A nanobody against a Micrococcales helix-turn-helix protein

The target is a helix-turn-helix protein from Micrococcales, or possibly one domain of it.

Target sequence: MARSRVSDADREFGQHLGEYLRDVRTSAKLSAQQVAEASSLSIDTVRSIETGRIKAPSFFTVAHIASALGLGLDQIRDAIEVRQAGRRS

Starting nanobody (VHH) sequence: QVQLVESGGGLVQAGASLRLSCAASGSTTSIGGIAMGWYRQAPGKQRELVAAINLRTDFTNYADSVKGRFTISRDRAKNMVYLQMNSLKPEDTAVYYCNFSGVTPGRRTESWGQGTQVTVSS

Predicted starting complex, target first:
Amino acid sequence: MARSRVSDADREFGQHLGEYLRDVRTSAKLSAQQVAEASSLSIDTVRSIETGRIKAPSFFTVAHIASALGLGLDQIRDAIEVRQAGRRS
Amino acid sequence: QVQLVESGGGLVQAGASLRLSCAASGSTTSIGGIAMGWYRQAPGKQRELVAAINLRTDFTNYADSVKGRFTISRDRAKNMVYLQMNSLKPEDTAVYYCNFSGVTPGRRTESWGQGTQVTVSS
């Protein structure tokens, strides 16, 4: 069960992921419920990822949300790297 | 920055149609564009979403009050977004605003047009 513990770096990464996904969803004018339905996840799961409460969501979960939002995984990685570096354009 | 110019508003009778147009300056894709759409605001009410189109997937989203009557579309080559408004009702009277939403890797962006008046008389 070594992967049950989340490092500080992973926690920060998960927070930036959630922030980015929420930014894309709200910019797309979609409710959290609409994303949950499109990604086959519960609305509580979508909200928990967006707020950073789920700090290290599975790849499978992220891929479903990305598909629902029309995002490539490279876009998500790039956005998180920028946010971790402190750059905001 | 994206600048938005609306056109096509006016005074019409109930049951009539109008088509609103929104011209966007520059390439919306290159600045992280996610959606464009229309909001409206009637006197004394909060601004509400009417319709939006996703610039990446062309998925459309509508307020319940306009479903079946309004259609959002776009011309990608001309950087234009349209709102076809059919079967207009007095309740549709409002200032209609074009909206652009985008996400760059580092931040959200949002732009609004100046608005165009739509008045539907009974």
């Amino acid at each position: 069960m070594a992967r049950s513990r989340v490092s500080d770096a992973d926690r920060e990464f998960g927070q930036h992921l959630g922030e980015y996904l929420r930014d894309v969803r709200t910019s797309a004018k979609l409710s959290a419920q609409q994303v949950a339905e499109a990604s086959s996840l519960s609305i509580d799961t979508v909200r928990s990822i967006e707020t950073g409460r789920i700090k290290a969501p599975s790849f499978f979960t992220v891929a479903h949300i990305a598909s629902a939002l029309g995002l490539g995984l490279d876009q998500i990685r790039d956005a998180i790297e920028v946010r971790q570096a402190g750059r905001r354009s | 920055q994206v600048q938005l110019v609306e056109s096509g508003g006016g005074l019409v009778q109930a049951g009539a149609s109008l088509r609103l147009s929104c011209a966007a300056s520059g390439s919306t894709t290159s600045i992280g564009g996610i959606a464009m759409g229309w909001y409206r605001q009637a006197p004394g009410k909060q601004r509400e979403l009417v319709a939006a189109i996703n610039l990446r997937t062309d998925f459309t989203n509508y307020a319940d009050s306009v479903k079946g009557r309004f259609t959002i579309s776009r011309d990608r080559a001309k950087n234009m977004v349209y709102l076809q408004m059919n079967s207009l009702k007095p309740e549709d009277t409002a200032v209609y605003y074009c909206n652009f939403s985008g996400v760059t890797p580092g931040r959200r962006t949002e732009s609004w047009g100046q608005g165009t008046q739509v008045t539907v008389s009974s």

The site on the target comprises a helical stretch bearing Y20, D23, V24, S27 and A28, the loop residues K29 and L30, and Q34 just beyond them, together with a second region running from S67 to R83. All structures and effects on binding described here are computed predictions, not measurements. Numbering is sequential along each chain and follows no antibody scheme.

The starting binder surrounds target K29 with Y39, L49, A52, N61, N99, S101 and E110. In CDR1, I34 and A35 rest on target A28, while R56 in CDR2 hydrogen-bonds to target Q75 and the G70 backbone. CDR3 lays V103 and R108 along the target helix around D23, and P105 against target A79 and V82. Each candidate is made from the best design so far and compared with it.

1. The first candidate carries I34P, and the predicted verdict is neutral. Isoleucine in CDR1 lies against target S27 and A28, whereas proline makes no lasting contact. New bonds from CDR3 to target S27 and D23 may offset this and other losses. The starting design stays.

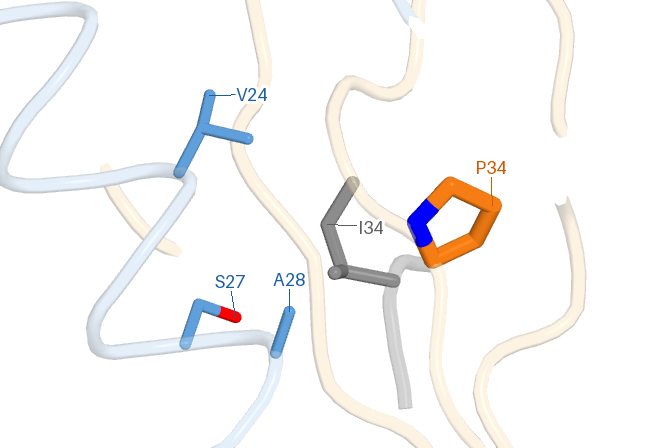
Binder mutation I34P, with the old side chain gray, the new one orange, and target V24, S27 and A28 blue. These views use one predicted model apiece and draw its polar contacts as dashes; some don't hold up in repeat predictions, and the text doesn't count them.

2. Computationally, the binder carrying G106A/R108I compares favorably with the best design so far. In CDR3, I108 gives up arginine's hydrogen bond to target S27 but packs against V24 as well as D23. A106, like the glycine before it, only grazes target V82. Nonpolar cover for target V24 is a plausible cause, although neither mutation is tested alone. Both are carried forward.

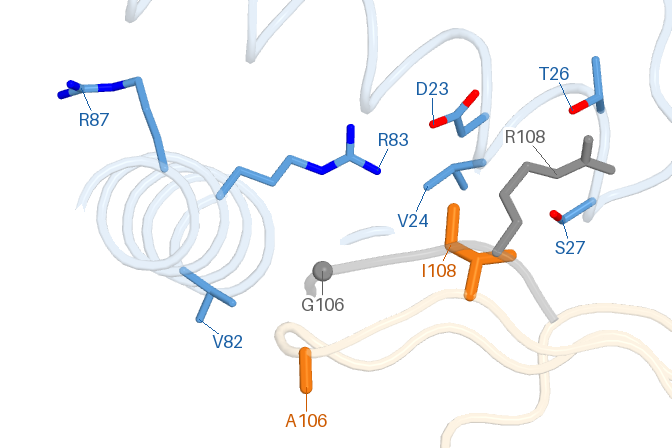
R108I and G106A with target D23, V24, S27, V82 and R83.

3. For G32H/I34L/F59I/S101H, the prediction is improved binding. In CDR1, L34 spans target V24, S27 and A28, where isoleucine reaches only A28. In CDR2, I59 trades phenylalanine's contact with target A38 for L30 and Q34, and binder N54 gains a hydrogen bond to the target A28 backbone. H101 stays against target S27 but loses serine's bond to its backbone, and position 32 has no steady partner before or after. Broader nonpolar packing may account for the gain, but the credit belongs to the set. All four are kept.

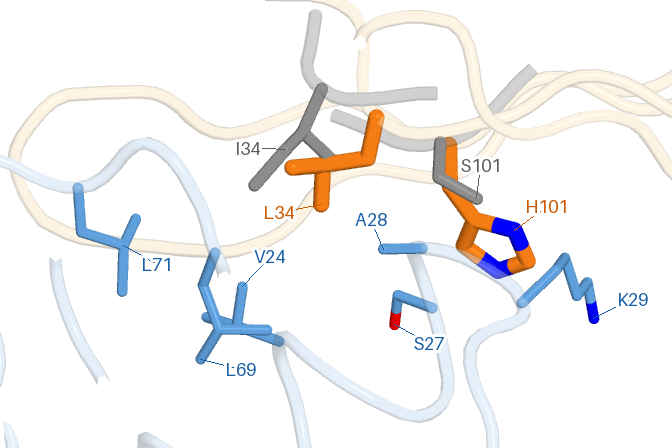
I34L and S101H with target V24, S27, A28 and K29.

4. Next is A52N/N54L/H101G/I108L, and the computed verdict is a large loss. No reliable pose emerges, so only the old contacts can be read. In CDR2, A52 lies against target K29 and N54 bonds to the target A28 backbone, while H101 and I108 in CDR3 rest on the adjoining helix. Crowding the lysine or removing that hydrogen bond could be responsible. The set is discarded.

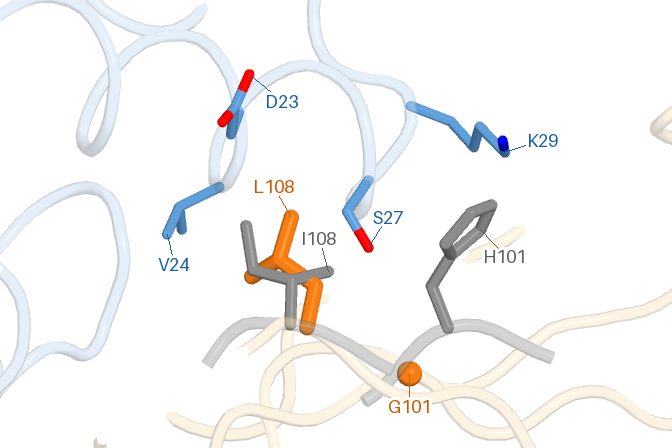
I108L and H101G with target D23, V24, S27 and K29.

5. As modelled, the binder carrying L34Y/A52R/R56S/T57V binds far less favorably than the best design so far. Its placement is uncertain. Bulky side chains replace L34 on the target helix and A52 beside target K29, while serine probably lacks the reach for R56's bond to the target A68 backbone. T57 has only a slight contact with target L30 to lose. The causes cannot be separated, and none of the four is kept.

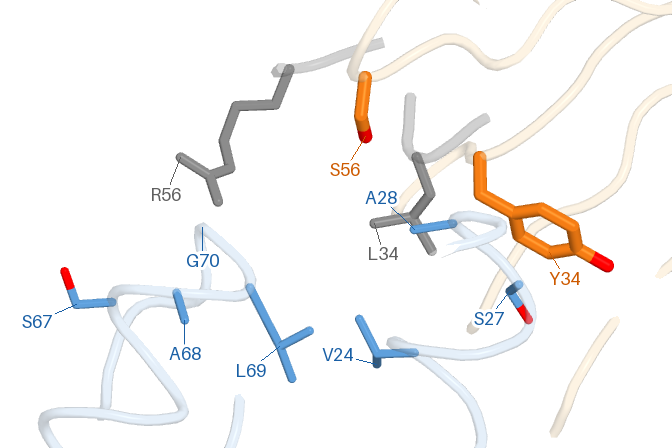
L34Y and R56S with target V24, S27, A28, A68 and G70.

6. The bottom line on V103I is improved predicted binding. Valine at this CDR3 position brushes target Y20 and Q75, and isoleucine, one carbon larger, also brushes V24 and L71. It may fill a mostly nonpolar space better, but the contacts are light, and binder L34 and A106 each lose some packing, so the explanation is tentative. V103I is carried forward.

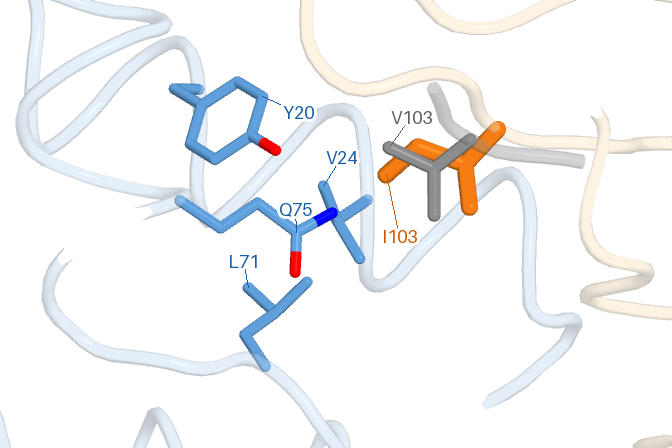
V103I with target Y20, V24, L71 and Q75.

7. With A35T/R56S/I108W, the predicted verdict is a large loss. The complex cannot be modelled with confidence. Threonine adds a branch where A35 fits against target A28 and K29, tryptophan adds bulk where I108 covers target D23 and V24, and serine shortens the side chain that reaches target A68 and G70. Any of these could do the damage, and all are dropped.

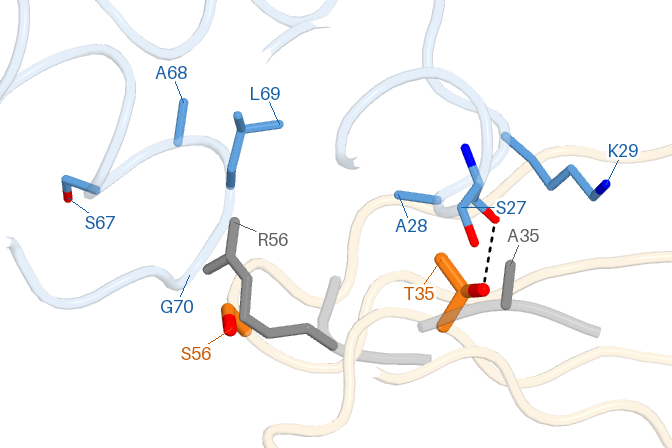
A35T and R56S with target A28, K29, A68 and G70.

8. Computationally, the candidate with D58G/H101N/P105D binds more favorably than the best design so far. N101 keeps histidine's packing against target S27 and adds a hydrogen bond to its backbone, a task well suited to a small amide. D105 gives up proline's faint contacts with target Q75 and A79, and position 58 in CDR2 remains without a partner. Elsewhere, binder H32 now bonds to target Q75, and A106 and R107 settle on target D78 and V82. The loops may be seating differently, though no single mutation can be credited. All three are kept.

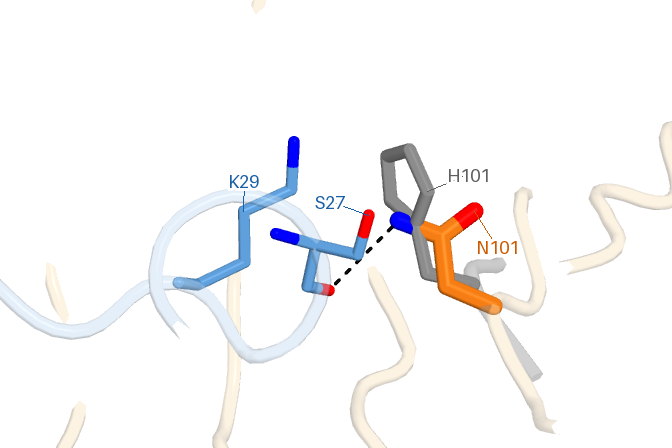
H101N with target S27 and K29.

9. For L34Q/A35D/I59V, the prediction is much poorer binding. No dependable pose is found. L34 and A35 cover a largely nonpolar patch around target V24 and A28, where burying an amide and a carboxylate would probably be costly. Valine also shortens the side chain that meets target L30. The candidate is set aside.

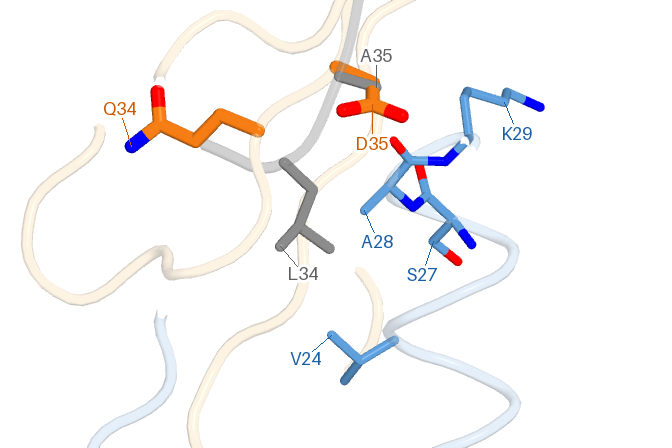
A35D and L34Q, laid onto the earlier design's pose, with target V24, S27, A28 and K29.

10. The next candidate carries L34F/T57Y, and the computed verdict is a loss. F34 keeps leucine's partners and adds target L71. Y57 turns a glancing contact into packing against target L30, A38 and A68, with a bond to the A68 backbone. However, binder I59 leaves target L30, N101 loses its hydrogen bond, and R107 leaves target V82. The rings may gain their contacts by displacing better ones, and neither is kept.

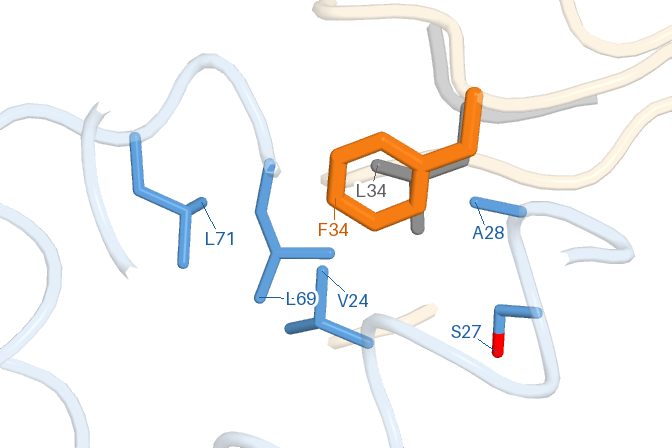
L34F with target V24, S27, A28 and L71.

11. As modelled, the binder carrying H32G compares unfavorably with the best design so far. Glycine removes the CDR1 hydrogen bond to target Q75, and CDR3 loses contact with target V82 and Y20. New hydrogen bonds from binder R56 and N61 apparently do not compensate. This single mutation shows that histidine contributes in the present setting, and H32 stays.

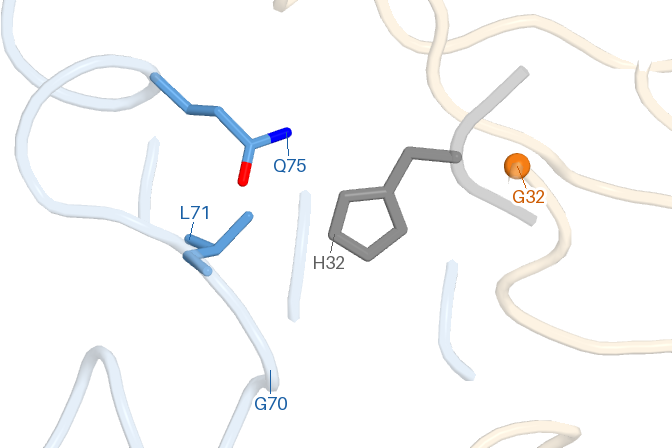
H32G with target G70, L71 and Q75.

12. The bottom line on L34V/R56S is much poorer predicted binding. V34 touches target A28 but no longer V24 or S27. S56 remains against target G70 but loses the bond to the A68 backbone, and binder H32 and R107 also lose their partners. Both new side chains seem too short, although their shares of the loss are unknown. Both are discarded.

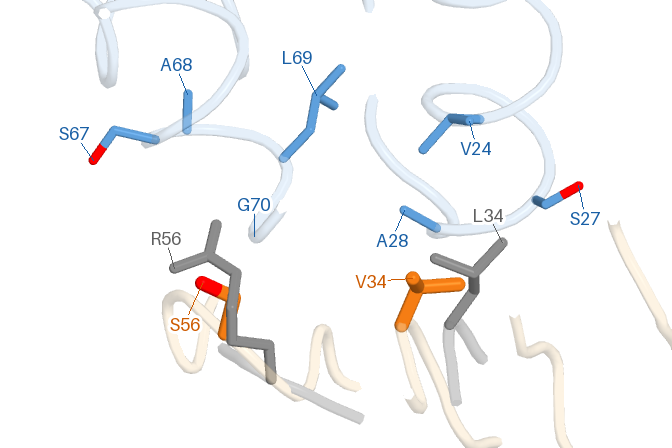
L34V and R56S with target V24, S27, A28, A68 and G70.

13. With H32F, the predicted verdict is a loss. Phenylalanine rests against target Q75 but cannot make histidine's hydrogen bond, and a new bond from binder N61 to target Q34 does not rescue it. Together with H32G, this suggests that the ring's polar nitrogens matter and bulk alone is insufficient. H32 is retained.

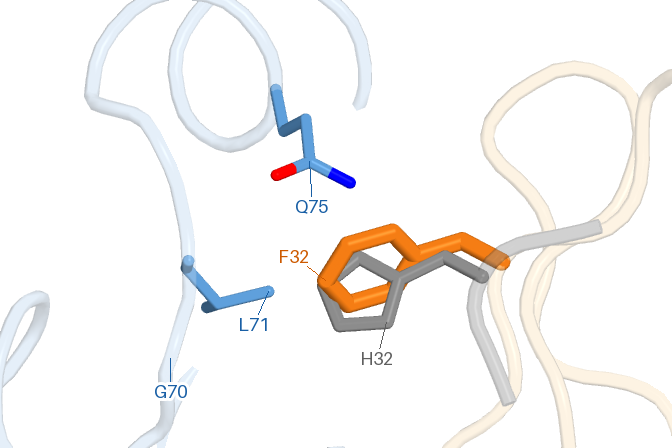
H32F with target G70, L71 and Q75.

14. Computationally, the candidate with L55S binds comparably to the best design so far. Neither leucine nor serine at this CDR2 position makes lasting contact with the target, which probably explains why so marked a change in chemistry has little effect. L55 stays.

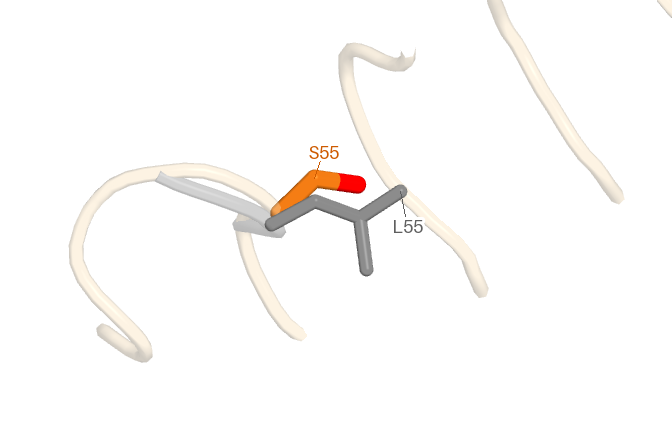
L55S, with no target residue near enough to be drawn.

15. For L34Y, the prediction is much poorer binding. Tyrosine keeps target V24 and A28 but loses S27, and binder R107 parts from target V82. Added contacts from binder Y39 and N61 do not make up for it. Here position 34 is changed alone, and a likely reading is that the large, polar-tipped ring sits badly against the helix. Leucine stays.

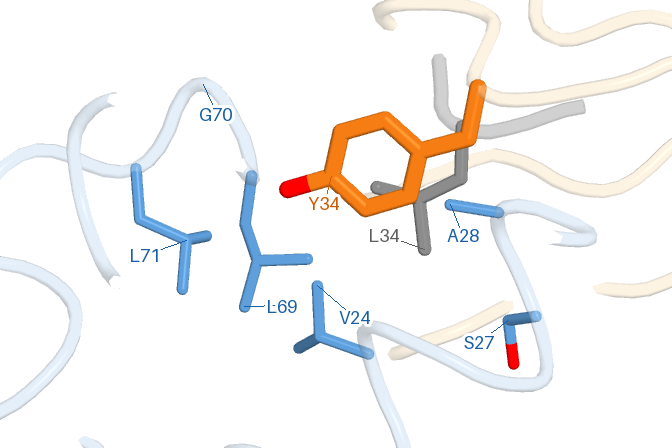
L34Y with target V24, S27, A28 and L71.

16. Next is L34I/N54D/I59P, and the computed verdict is a large loss. The binder has no trustworthy placement. Aspartate cannot donate a hydrogen bond as N54 presumably does to the target A28 backbone. Proline may distort CDR2 where I59 meets target L30, and isoleucine at 34 covers less of the helix than leucine in earlier designs. These remain possibilities, and the set is dropped.

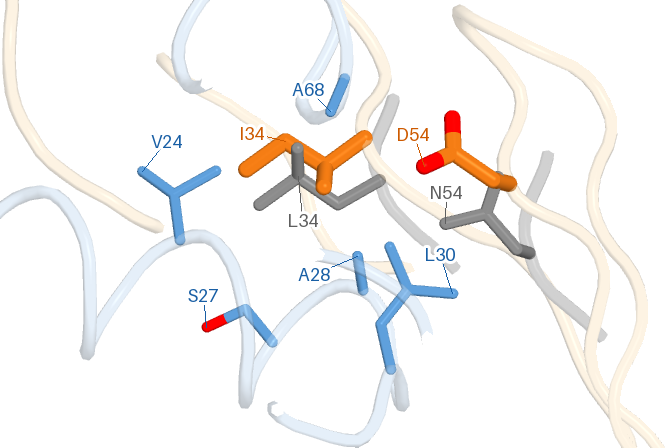
L34I and N54D with target V24, S27, A28 and L30.

17. As modelled, the binder carrying A35S binds about as well as the best design so far. Serine preserves alanine's packing against target A28 and K29 and bonds to the S27 backbone, while binder N101 loses its own bond to that backbone. One hydrogen bond appears simply to replace another. A35 is retained.

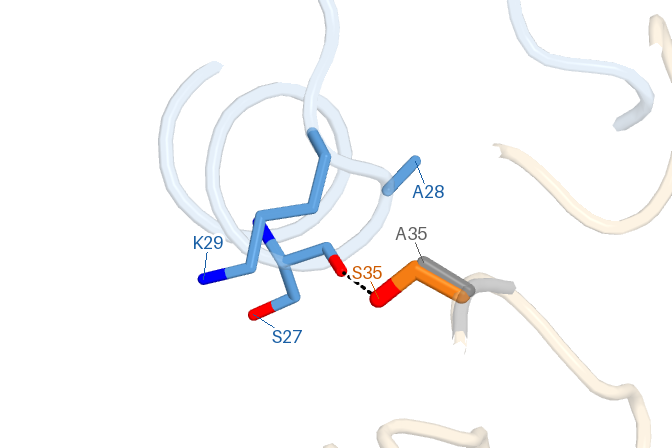
A35S with target S27, A28 and K29.

18. The bottom line on H32I/L34M/A52I/A106G is much poorer predicted binding. With no reliable pose, the cause is uncertain. I32 cannot reproduce the hydrogen bond to target Q75, M34 puts a more flexible chain on the target helix, I52 may crowd target K29, and G106 removes the methyl group beside target D78. None is carried forward.

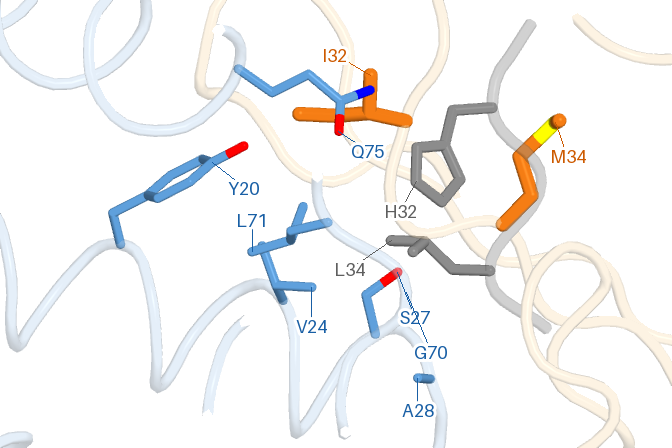
H32I and L34M with target V24, S27, A28 and Q75.

19. With R56G/T57K/N101D/A106E, the predicted verdict is a loss. G56 abandons target A68 and G70, although K57 now leans on target A68. D101 exchanges the bond to the target S27 backbone for a salt bridge with K29, and binder Y39 loses its hydrogen bond to that lysine. E106 extends its packing to target A79 and V82 but brings a negative charge close to D78. Repulsion and lost hydrogen bonds may outweigh the gains, and the set is discarded.

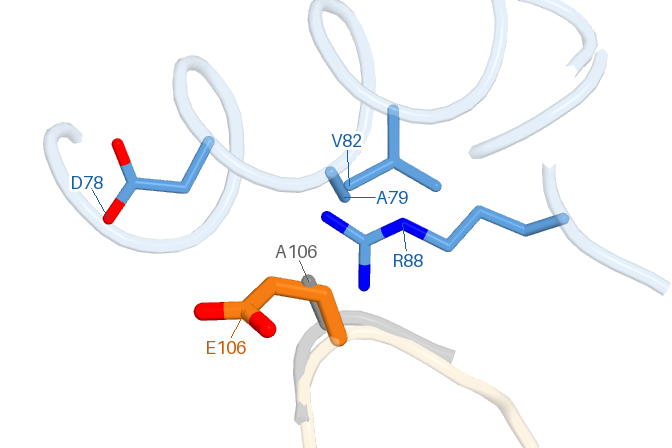
A106E with target D78, A79, V82 and R88.

The best design overall is candidate 8, which differs from the start by G32H/I34L/D58G/F59I/S101N/V103I/P105D/G106A/R108I. It is predicted to bind far better than the starting design, and its interface is modelled with confidence.

Final sequence: QVQLVESGGGLVQAGASLRLSCAASGSTTSIHGLAMGWYRQAPGKQRELVAAINLRTGITNYADSVKGRFTISRDRAKNMVYLQMNSLKPEDTAVYYCNFNGITDARITESWGQGTQVTVSS

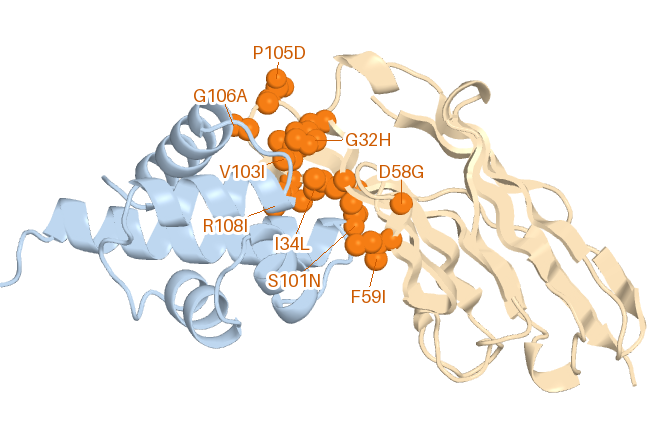
The whole final complex, with the target pale blue, the binder pale orange, and side chains that differ from the start as orange spheres.

Against this target, the predictions favor medium-sized aliphatic side chains along the helix from Y20 to A28. Binder L34 covers target V24, S27 and A28, I108 covers target Y20, D23 and V24, and isoleucine outperforms valine at 103 despite its light contacts. Binder I59 offers similar cover to target L30. Around target K29, the favored design keeps small residues at 35 (alanine or serine) and 52 (alanine), with hydrogen bonds from Y39 and N61.

The predictions also favor polar side chains that reach the target's backbone: binder N101 to S27, N54 to A28, and R56 to A68. Binder H32, which bonds to target Q75, has the most direct support, since glycine and phenylalanine each do worse on their own. Binder A106 and R107 complete the interface against target D78 and V82.

The clearest thing to avoid is tyrosine at binder position 34. On the weaker evidence of combined mutations, the predictions also disfavor other departures from L34, larger residues at 52, threonine or aspartate at 35, replacement of N54 or R56, and an acidic side chain beside target D78. Added contacts alone do not ensure better predicted binding, especially when established ones are lost in exchange.